# Tuning a nanobody against a bacteriocin immunity protein

The target is a bacteriocin immunity protein from Companilactobacillus.

Target sequence: MKKEAKLDLINNLLNELNSTLDNKDAKNFVFIAYSVINKPEKISMRVKEIPDALDELDRNFIALSQNDYHFSDESMKVYRQLRKLALSKFGHGWGGLIAAKLW

Starting nanobody, numbered sequentially along the chain: QVQLQESGGGLVQAGGSLRLSCAASAALSSFEYVGWYRQAPGKERAAAAAAMIIGRTSAADSVKGRFTISRDNAKNTVYLQMNSLKPEDTAVYYCAALRDGGGMTLYWGQGTQVTVSS

Backbone model:
Amino acid sequence: MKKEAKLDLINNLLNELNSTLDNKDAKNFVFIAYSVINKPEKISMRVKEIPDALDELDRNFIALSQNDYHFSDESMKVYRQLRKLALSKFGHGWGGLIAAKLW
Amino acid sequence: QVQLQESGGGLVQAGGSLRLSCAASAALSSFEYVGWYRQAPGKERAAAAAAMIIGRTSAADSVKGRFTISRDNAKNTVYLQMNSLKPEDTAVYYCAALRDGGGMTLYWGQGTQVTVSS
């Protein structure tokens, strides 16, 4: 997949995820990931941010779930699509093992 | 088009303080989020000292208790007060502002260099 197309798909999913969230902290974590992925750099540099930005989002969403926030089915569906596009499971070993707590 | 201009960076000794400013060309209330981000030398990604305008603030764990965000609505300016600075705080610091109008629109400043010497 071309870098531009991957970045467009990730950005579309981040916008969709944001629209499904009703928690300000969850939205803030999405804003942070979006800002890093869309920093004022060339596309090749921005695409490199995707794994680590989504790792940080994953950690923050897990922390929200541990503090009694419940993600909607719609939010979870969009988030699964994001993870599928963005990452090898190696980079998300923690996310793969703890996905049950988030879901 | 929104313009963001950072200022206040410089060279400082470890343990010192700096205050960064981010002047916006639009009212701060027009943004969902205004925050401070940093990019350390030799790193490809930004670590954030993020904040919400309008009654909420947050900070990354690595800077919590040391960095404080504030604002002056009359000057359309957001501040980052940085205390107890450490060499690992050395970075280019960027102001970012976000509007959510059915899609996220992101505005960035040009950055200001902060260098903390031991």
């Amino acid at each position: 997949m071309k870098k531009e197309a991957k970045l467009d798909l990730i950005n579309n999913l981040l916008n969709e995820l944001n629209s499904t969230l009703d928690n300000k902290d969850a939205k803030n974590f999405v804003f942070i990931a979006y800002s890093v992925i869309n920093k004022p750099e060339k596309i090749s540099m921005r695409v490199k941010e995707i794994p680590d930005a989504l790792d940080e989002l994953d950690r923050n969403f897990i922390a929200l779930s541990q503090n009694d926030y419940h993600f909607s089915d719609e939010s979870m569906k969009v988030y699964r699509q994001l993870r599928k596009l963005a990452l090898s499971k190696f980079g998300h070993g923690w996310g793969g093992l703890i996905a049950a707590k988030l879901w | 088009q929104v313009q963001l201009q950072e200022s206040g960076g410089g060279l400082v000794q470890a343990g010192g303080s700096l205050r960064l400013s981010c002047a916006a060309s639009a009212a701060l209330s027009s943004f969902e989020y205004v925050g401070w981000y940093r990019q350390a030398p030799g790193k490809e990604r930004a670590a954030a000292a993020a904040a919400m305008i309008i009654g909420r603030t947050s900070a990354a764990d690595s800077v919590k208790g040391r960095f404080t965000i504030s604002r002056d609505n009359a000057k359309n300016t957001v501040y980052l007060q940085m205390n107890s600075l450490k060499p690992e705080d050395t970075a280019v610091y960027y102001c970012a502002a976000l509007r959510d109008g059915g899609g996220m629109t992101l505005y960035w400043g040009q950055g200001t260099q902060v260098t903390v010497s031991s």

All structures and binding changes here come from computer prediction, with nothing measured in the lab.

## The three CDR loops

The first trial is M104L, and this variant is predicted to bind about as well as the starting design. In CDR3, methionine touches the target's L14, N15, N18, F31 and Y34, with backbone hydrogen bonds to N15 and Y34. Leucine keeps the N15 bond and the contacts with N15, F31 and Y34, and the binder repositions so that its L98 reaches Y34. With no net gain, the start remains the baseline.

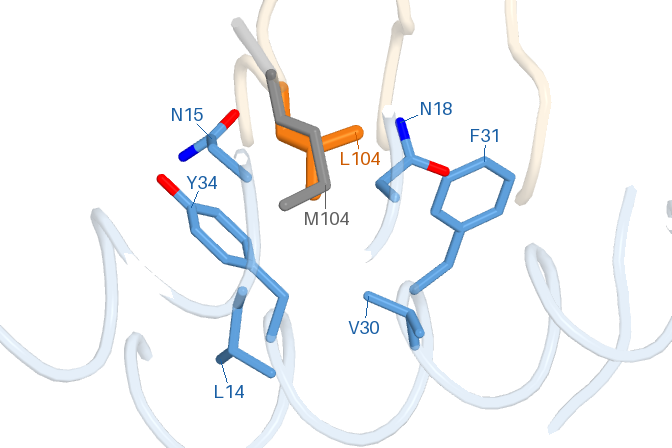
M104L beside the target's L14, N15, N18, F31 and Y34, with the old side chain gray, the new one orange and target residues blue. In every panel, a dashed line is a polar contact in that particular model; the description keeps to bonds found in a majority of the models.

Grafting Y33P onto the baseline is predicted to loosen its grip greatly. The CDR1 tyrosine rests against the target's F31, whereas the proline variant yields no reliable complex. Proline restricts the backbone and lacks an amide hydrogen, so it may distort the loop.

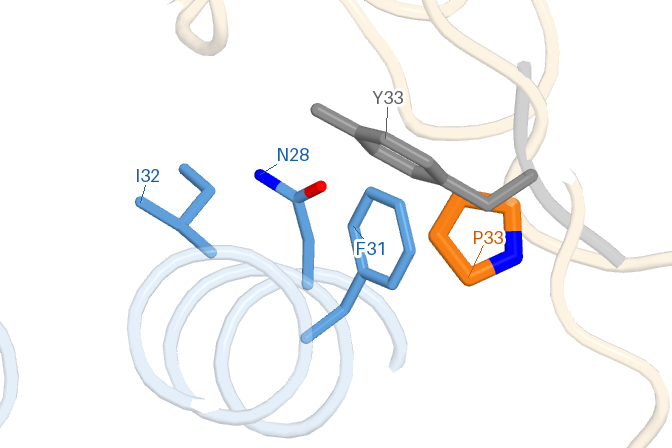
Y33P near the target's N28, F31 and I32.

Carrying R56T, the modelled complex appears more stable, and this becomes the baseline. The CDR2 arginine forms a salt bridge with the target's D25, while threonine only grazes N28. New contacts appear in the framework, where the binder's Y37 meets V36, its Q39 hydrogen-bonds to K39 and its E44 leans on K48. The smaller residue may let the whole nanobody settle more favorably.

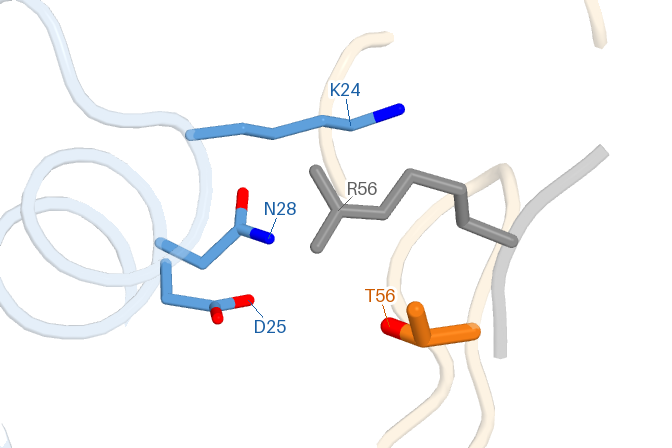
R56T near the target's K24, D25 and N28.

The predicted effect of Y33N + L106V on affinity is strongly beneficial, and both mutations join the baseline. At position 33, asparagine gives up tyrosine's contact with the target's I32, keeps F31 and adds a hydrogen bond to N28. In CDR3, valine keeps leucine's contacts with the target's Y34 and S35 but loses N38. The binder's Y37, I54 and Y94 also lose their links to S35, K24 and P40, respectively. The new hydrogen bond is a plausible help, but neither mutation can be credited alone.

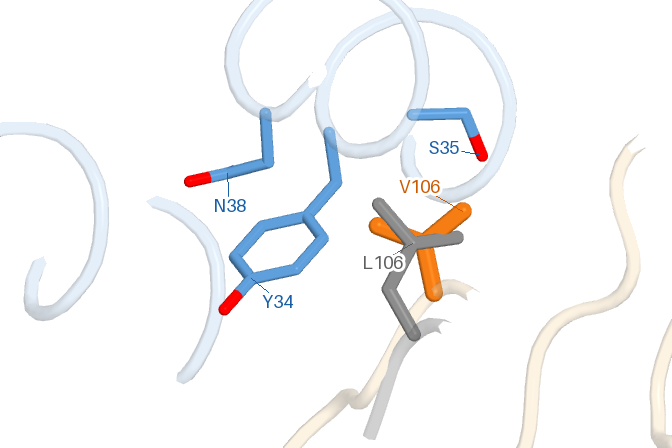
L106V beside the target's Y34, S35 and N38.

## CDR3 against the target's F31, Y34 and S35

Engineered into the baseline, V106I loosens predicted binding. Isoleucine touches the same target residues as valine, Y34 and S35, but the binder sits differently. One extra carbon may be more than this spot comfortably holds.

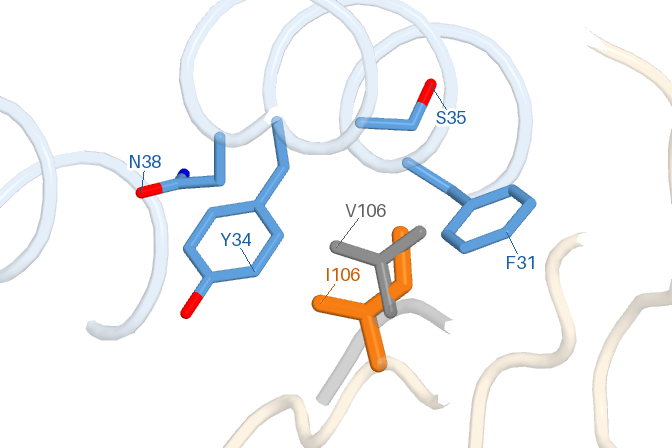
V106I with the target's F31, Y34, S35 and N38.

If L98F is applied, binding is expected to drop sharply. Both side chains lie against the target's F31, so the contacts alone don't explain the loss. Pairing two aromatic rings can be favorable, but there may be too little room here.

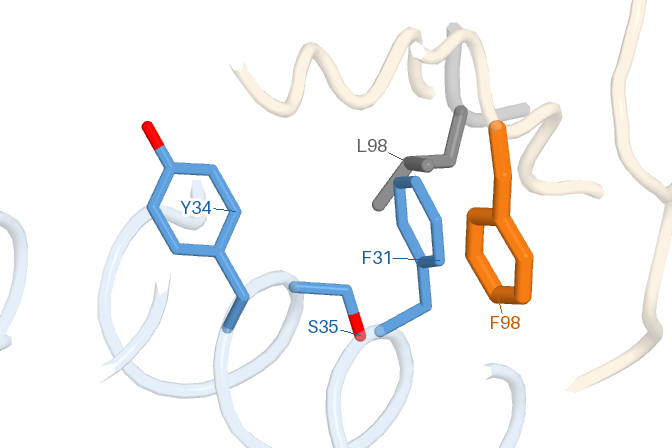
L98F with the target's F31, Y34 and S35.

## CDR2 and the CDR3 contacts around the target's N18

The T56V + D100H variant is predicted to bind much worse. In the baseline, T56 brushes the target's N28 and D100 hydrogen-bonds to its N18. With both replaced, no dependable binding geometry emerges, and the trial cannot say which mutation is responsible.

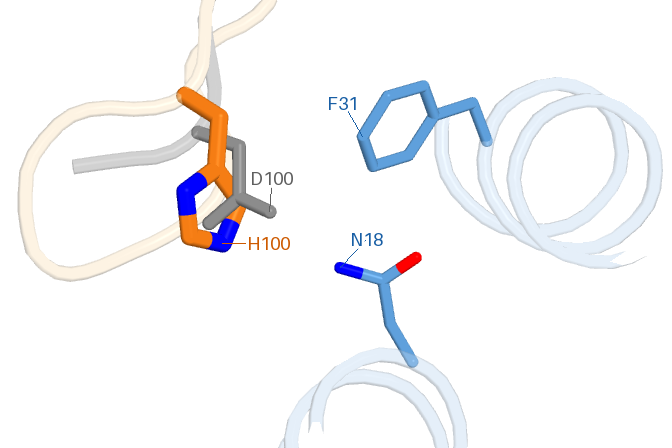
D100H near the target's N18 and F31.

Grafting M104L onto the current baseline leaves its predicted grip about the same. Leucine preserves both backbone hydrogen bonds, to the target's N15 and Y34, and still touches N18 and F31. It loses L14 and V30, and the binder moves. Either hydrophobic side chain seems adequate, and methionine stays.

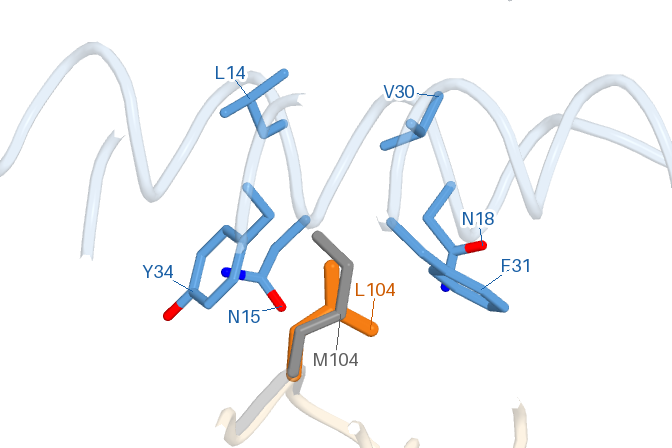
M104L with the target's L14, N15, N18, V30, F31 and Y34.

Carrying T57D, the modelled complex appears far less stable. The CDR2 threonine makes only glancing contact with the target's D25 and N28, while aspartate forms a salt bridge with K24. Placing a negative charge near D25, or stripping water from it, may cost more than the bridge returns.

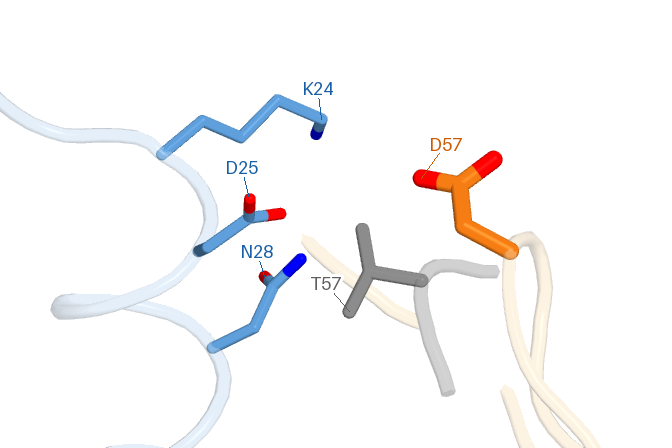
T57D near the target's K24, D25 and N28.

The expected effect of D100S on affinity is strongly detrimental. Aspartate hydrogen-bonds to the target's N18, which the shorter serine hardly reaches. This suggests that the carboxylate's reach and its ability to accept a hydrogen bond matter here.

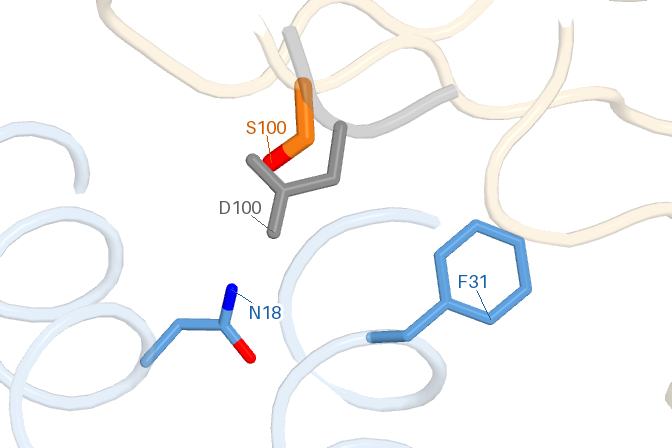
D100S near the target's N18 and F31.

Engineered into CDR2, M52L greatly loosens predicted binding. Leucine touches the target's I32 just as methionine does, but the binder's N33 loses its hydrogen bond to N28. The branched side chain may disturb how the neighboring loop sits.

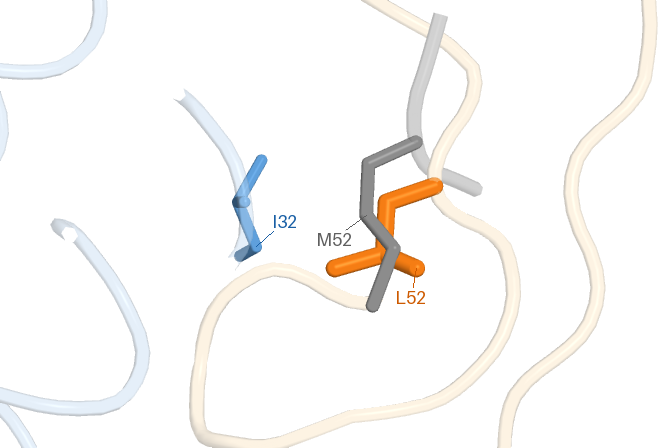
M52L beside the target's I32.

## CDR1 and CDR3 along the target's F31 helix

If V106D is applied, predicted binding falls steeply. Valine nestles against the target's Y34 and S35, but the aspartate variant cannot be placed on the target with confidence. Burying a charge beside an aromatic ring, with no opposite charge to balance it, is probably costly.

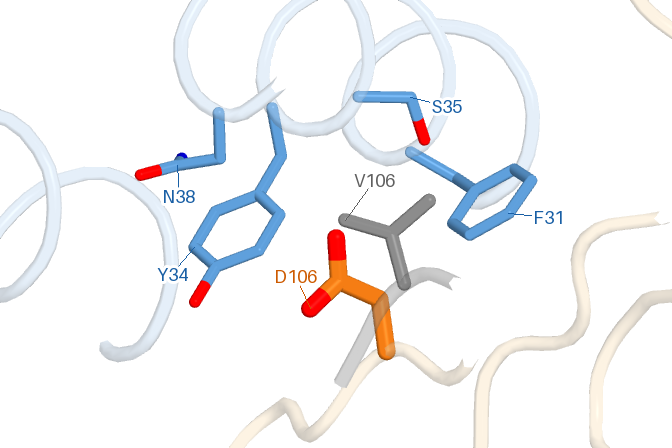
V106D with the target's F31, Y34, S35 and N38.

The L98Y variant is predicted to bind much worse. Tyrosine keeps leucine's contact with the target's F31, but the binder is displaced. Together with L98F, this suggests that a ring is too bulky here.

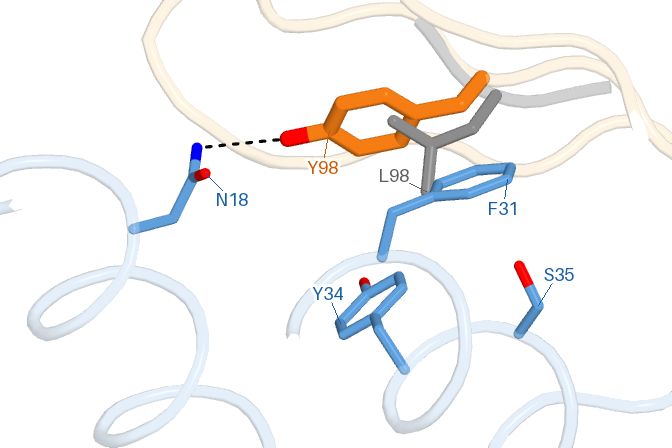
L98Y with the target's N18, F31, Y34 and S35.

Grafting E32V onto the baseline leaves its predicted grip essentially unchanged. Valine keeps this CDR1 position's contact with the target's F31 but gives up glutamate's salt bridge to K24, while the binder's A51 picks up I32. The bridge seems dispensable, though with nothing gained overall, glutamate stays.

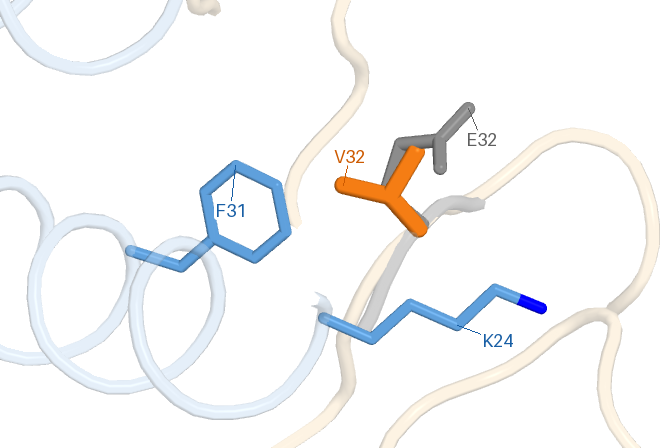
E32V near the target's K24 and F31.

Carrying V106E, the modelled complex appears far less stable. In place of valine's contacts with the target's Y34 and S35, there is no trustworthy arrangement at all. Glutamate fares like aspartate despite its longer reach, which points to the negative charge as the problem.

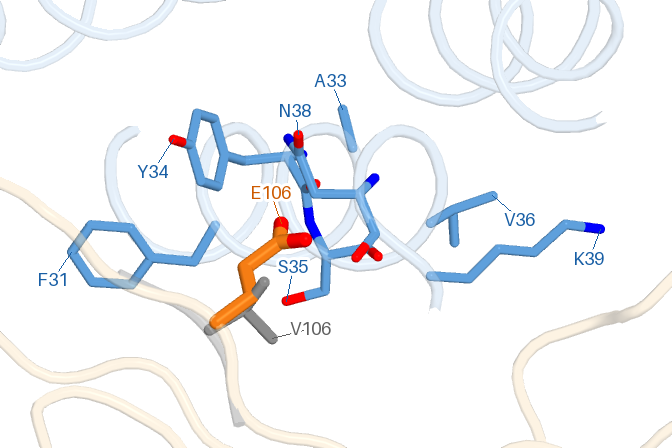
V106E laid onto the earlier design's pose, near the target's F31, Y34, S35 and N38.

The predicted effect of L98V on affinity is beneficial, and it enters the baseline. Valine still touches the target's F31, and the binder's framework Y37 now reaches I32 and S35. A more compact residue may let the framework draw closer to the helix.

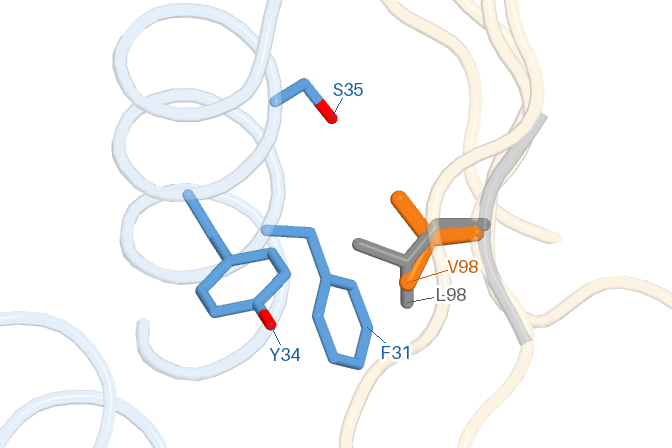
L98V with the target's F31, Y34 and S35.

Engineered into this baseline, V98M greatly loosens predicted binding. Methionine keeps the target's F31 and adds S35, but the binder's Y37 loses I32. Though flexible, the longer chain may crowd the space, as the rings seem to.

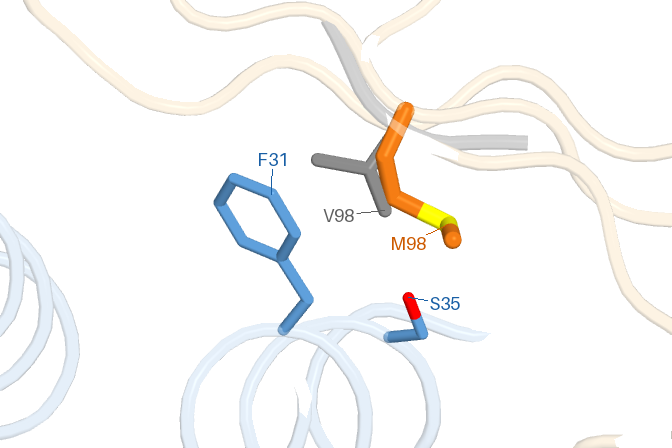
V98M with the target's F31 and S35.

## The whole interface

The best design carries Y33N + R56T + L98V + L106V. It is predicted to bind much better than the start, with a confidently modelled interface.

Final sequence: QVQLQESGGGLVQAGGSLRLSCAASAALSSFENVGWYRQAPGKERAAAAAAMIIGTTSAADSVKGRFTISRDNAKNTVYLQMNSLKPEDTAVYYCAAVRDGGGMTVYWGQGTQVTVSS

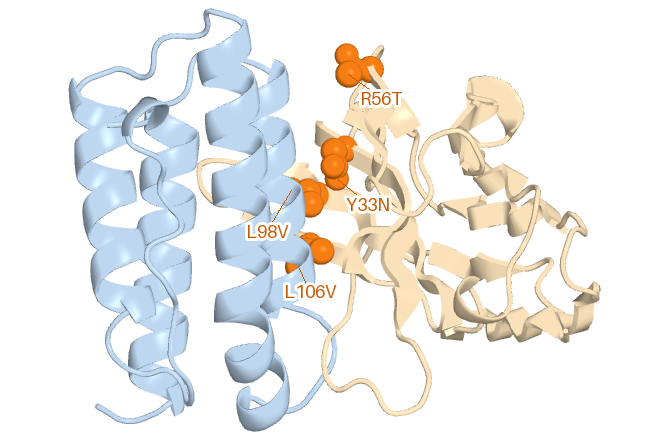
The final complex, with the target pale blue, the binder pale orange and side chains that differ from the start as orange spheres.

The predictions favor a binder that fits closely around the target's F31, Y34 and S35. That means compact, nonpolar valines at binder positions 98 and 106, and methionine or leucine at 104, where backbone hydrogen bonds reach the target's N15 and Y34. They also favor the binder's D100 bonding to N18, methionine over leucine at 52, and threonine over arginine at 56. The binder's N33 bonds to N28, although its benefit is seen only together with V106.

The framework carries much of the remaining interface, though no trial mutates it. The binder's aromatic Y37 and W108 cover the target's I32, S35, V36, K39 and P40 between them, while its E44 and R45 form salt bridges with K48 and D52.

The predictions argue against proline at binder position 33, rings or methionine at 98, isoleucine or acidic residues at 106, serine at 100 and aspartate at 57. Salt bridges to the target's K24 and D25 bring no evident reward, so the models favor a close fit along the helix over charge pairing at that edge.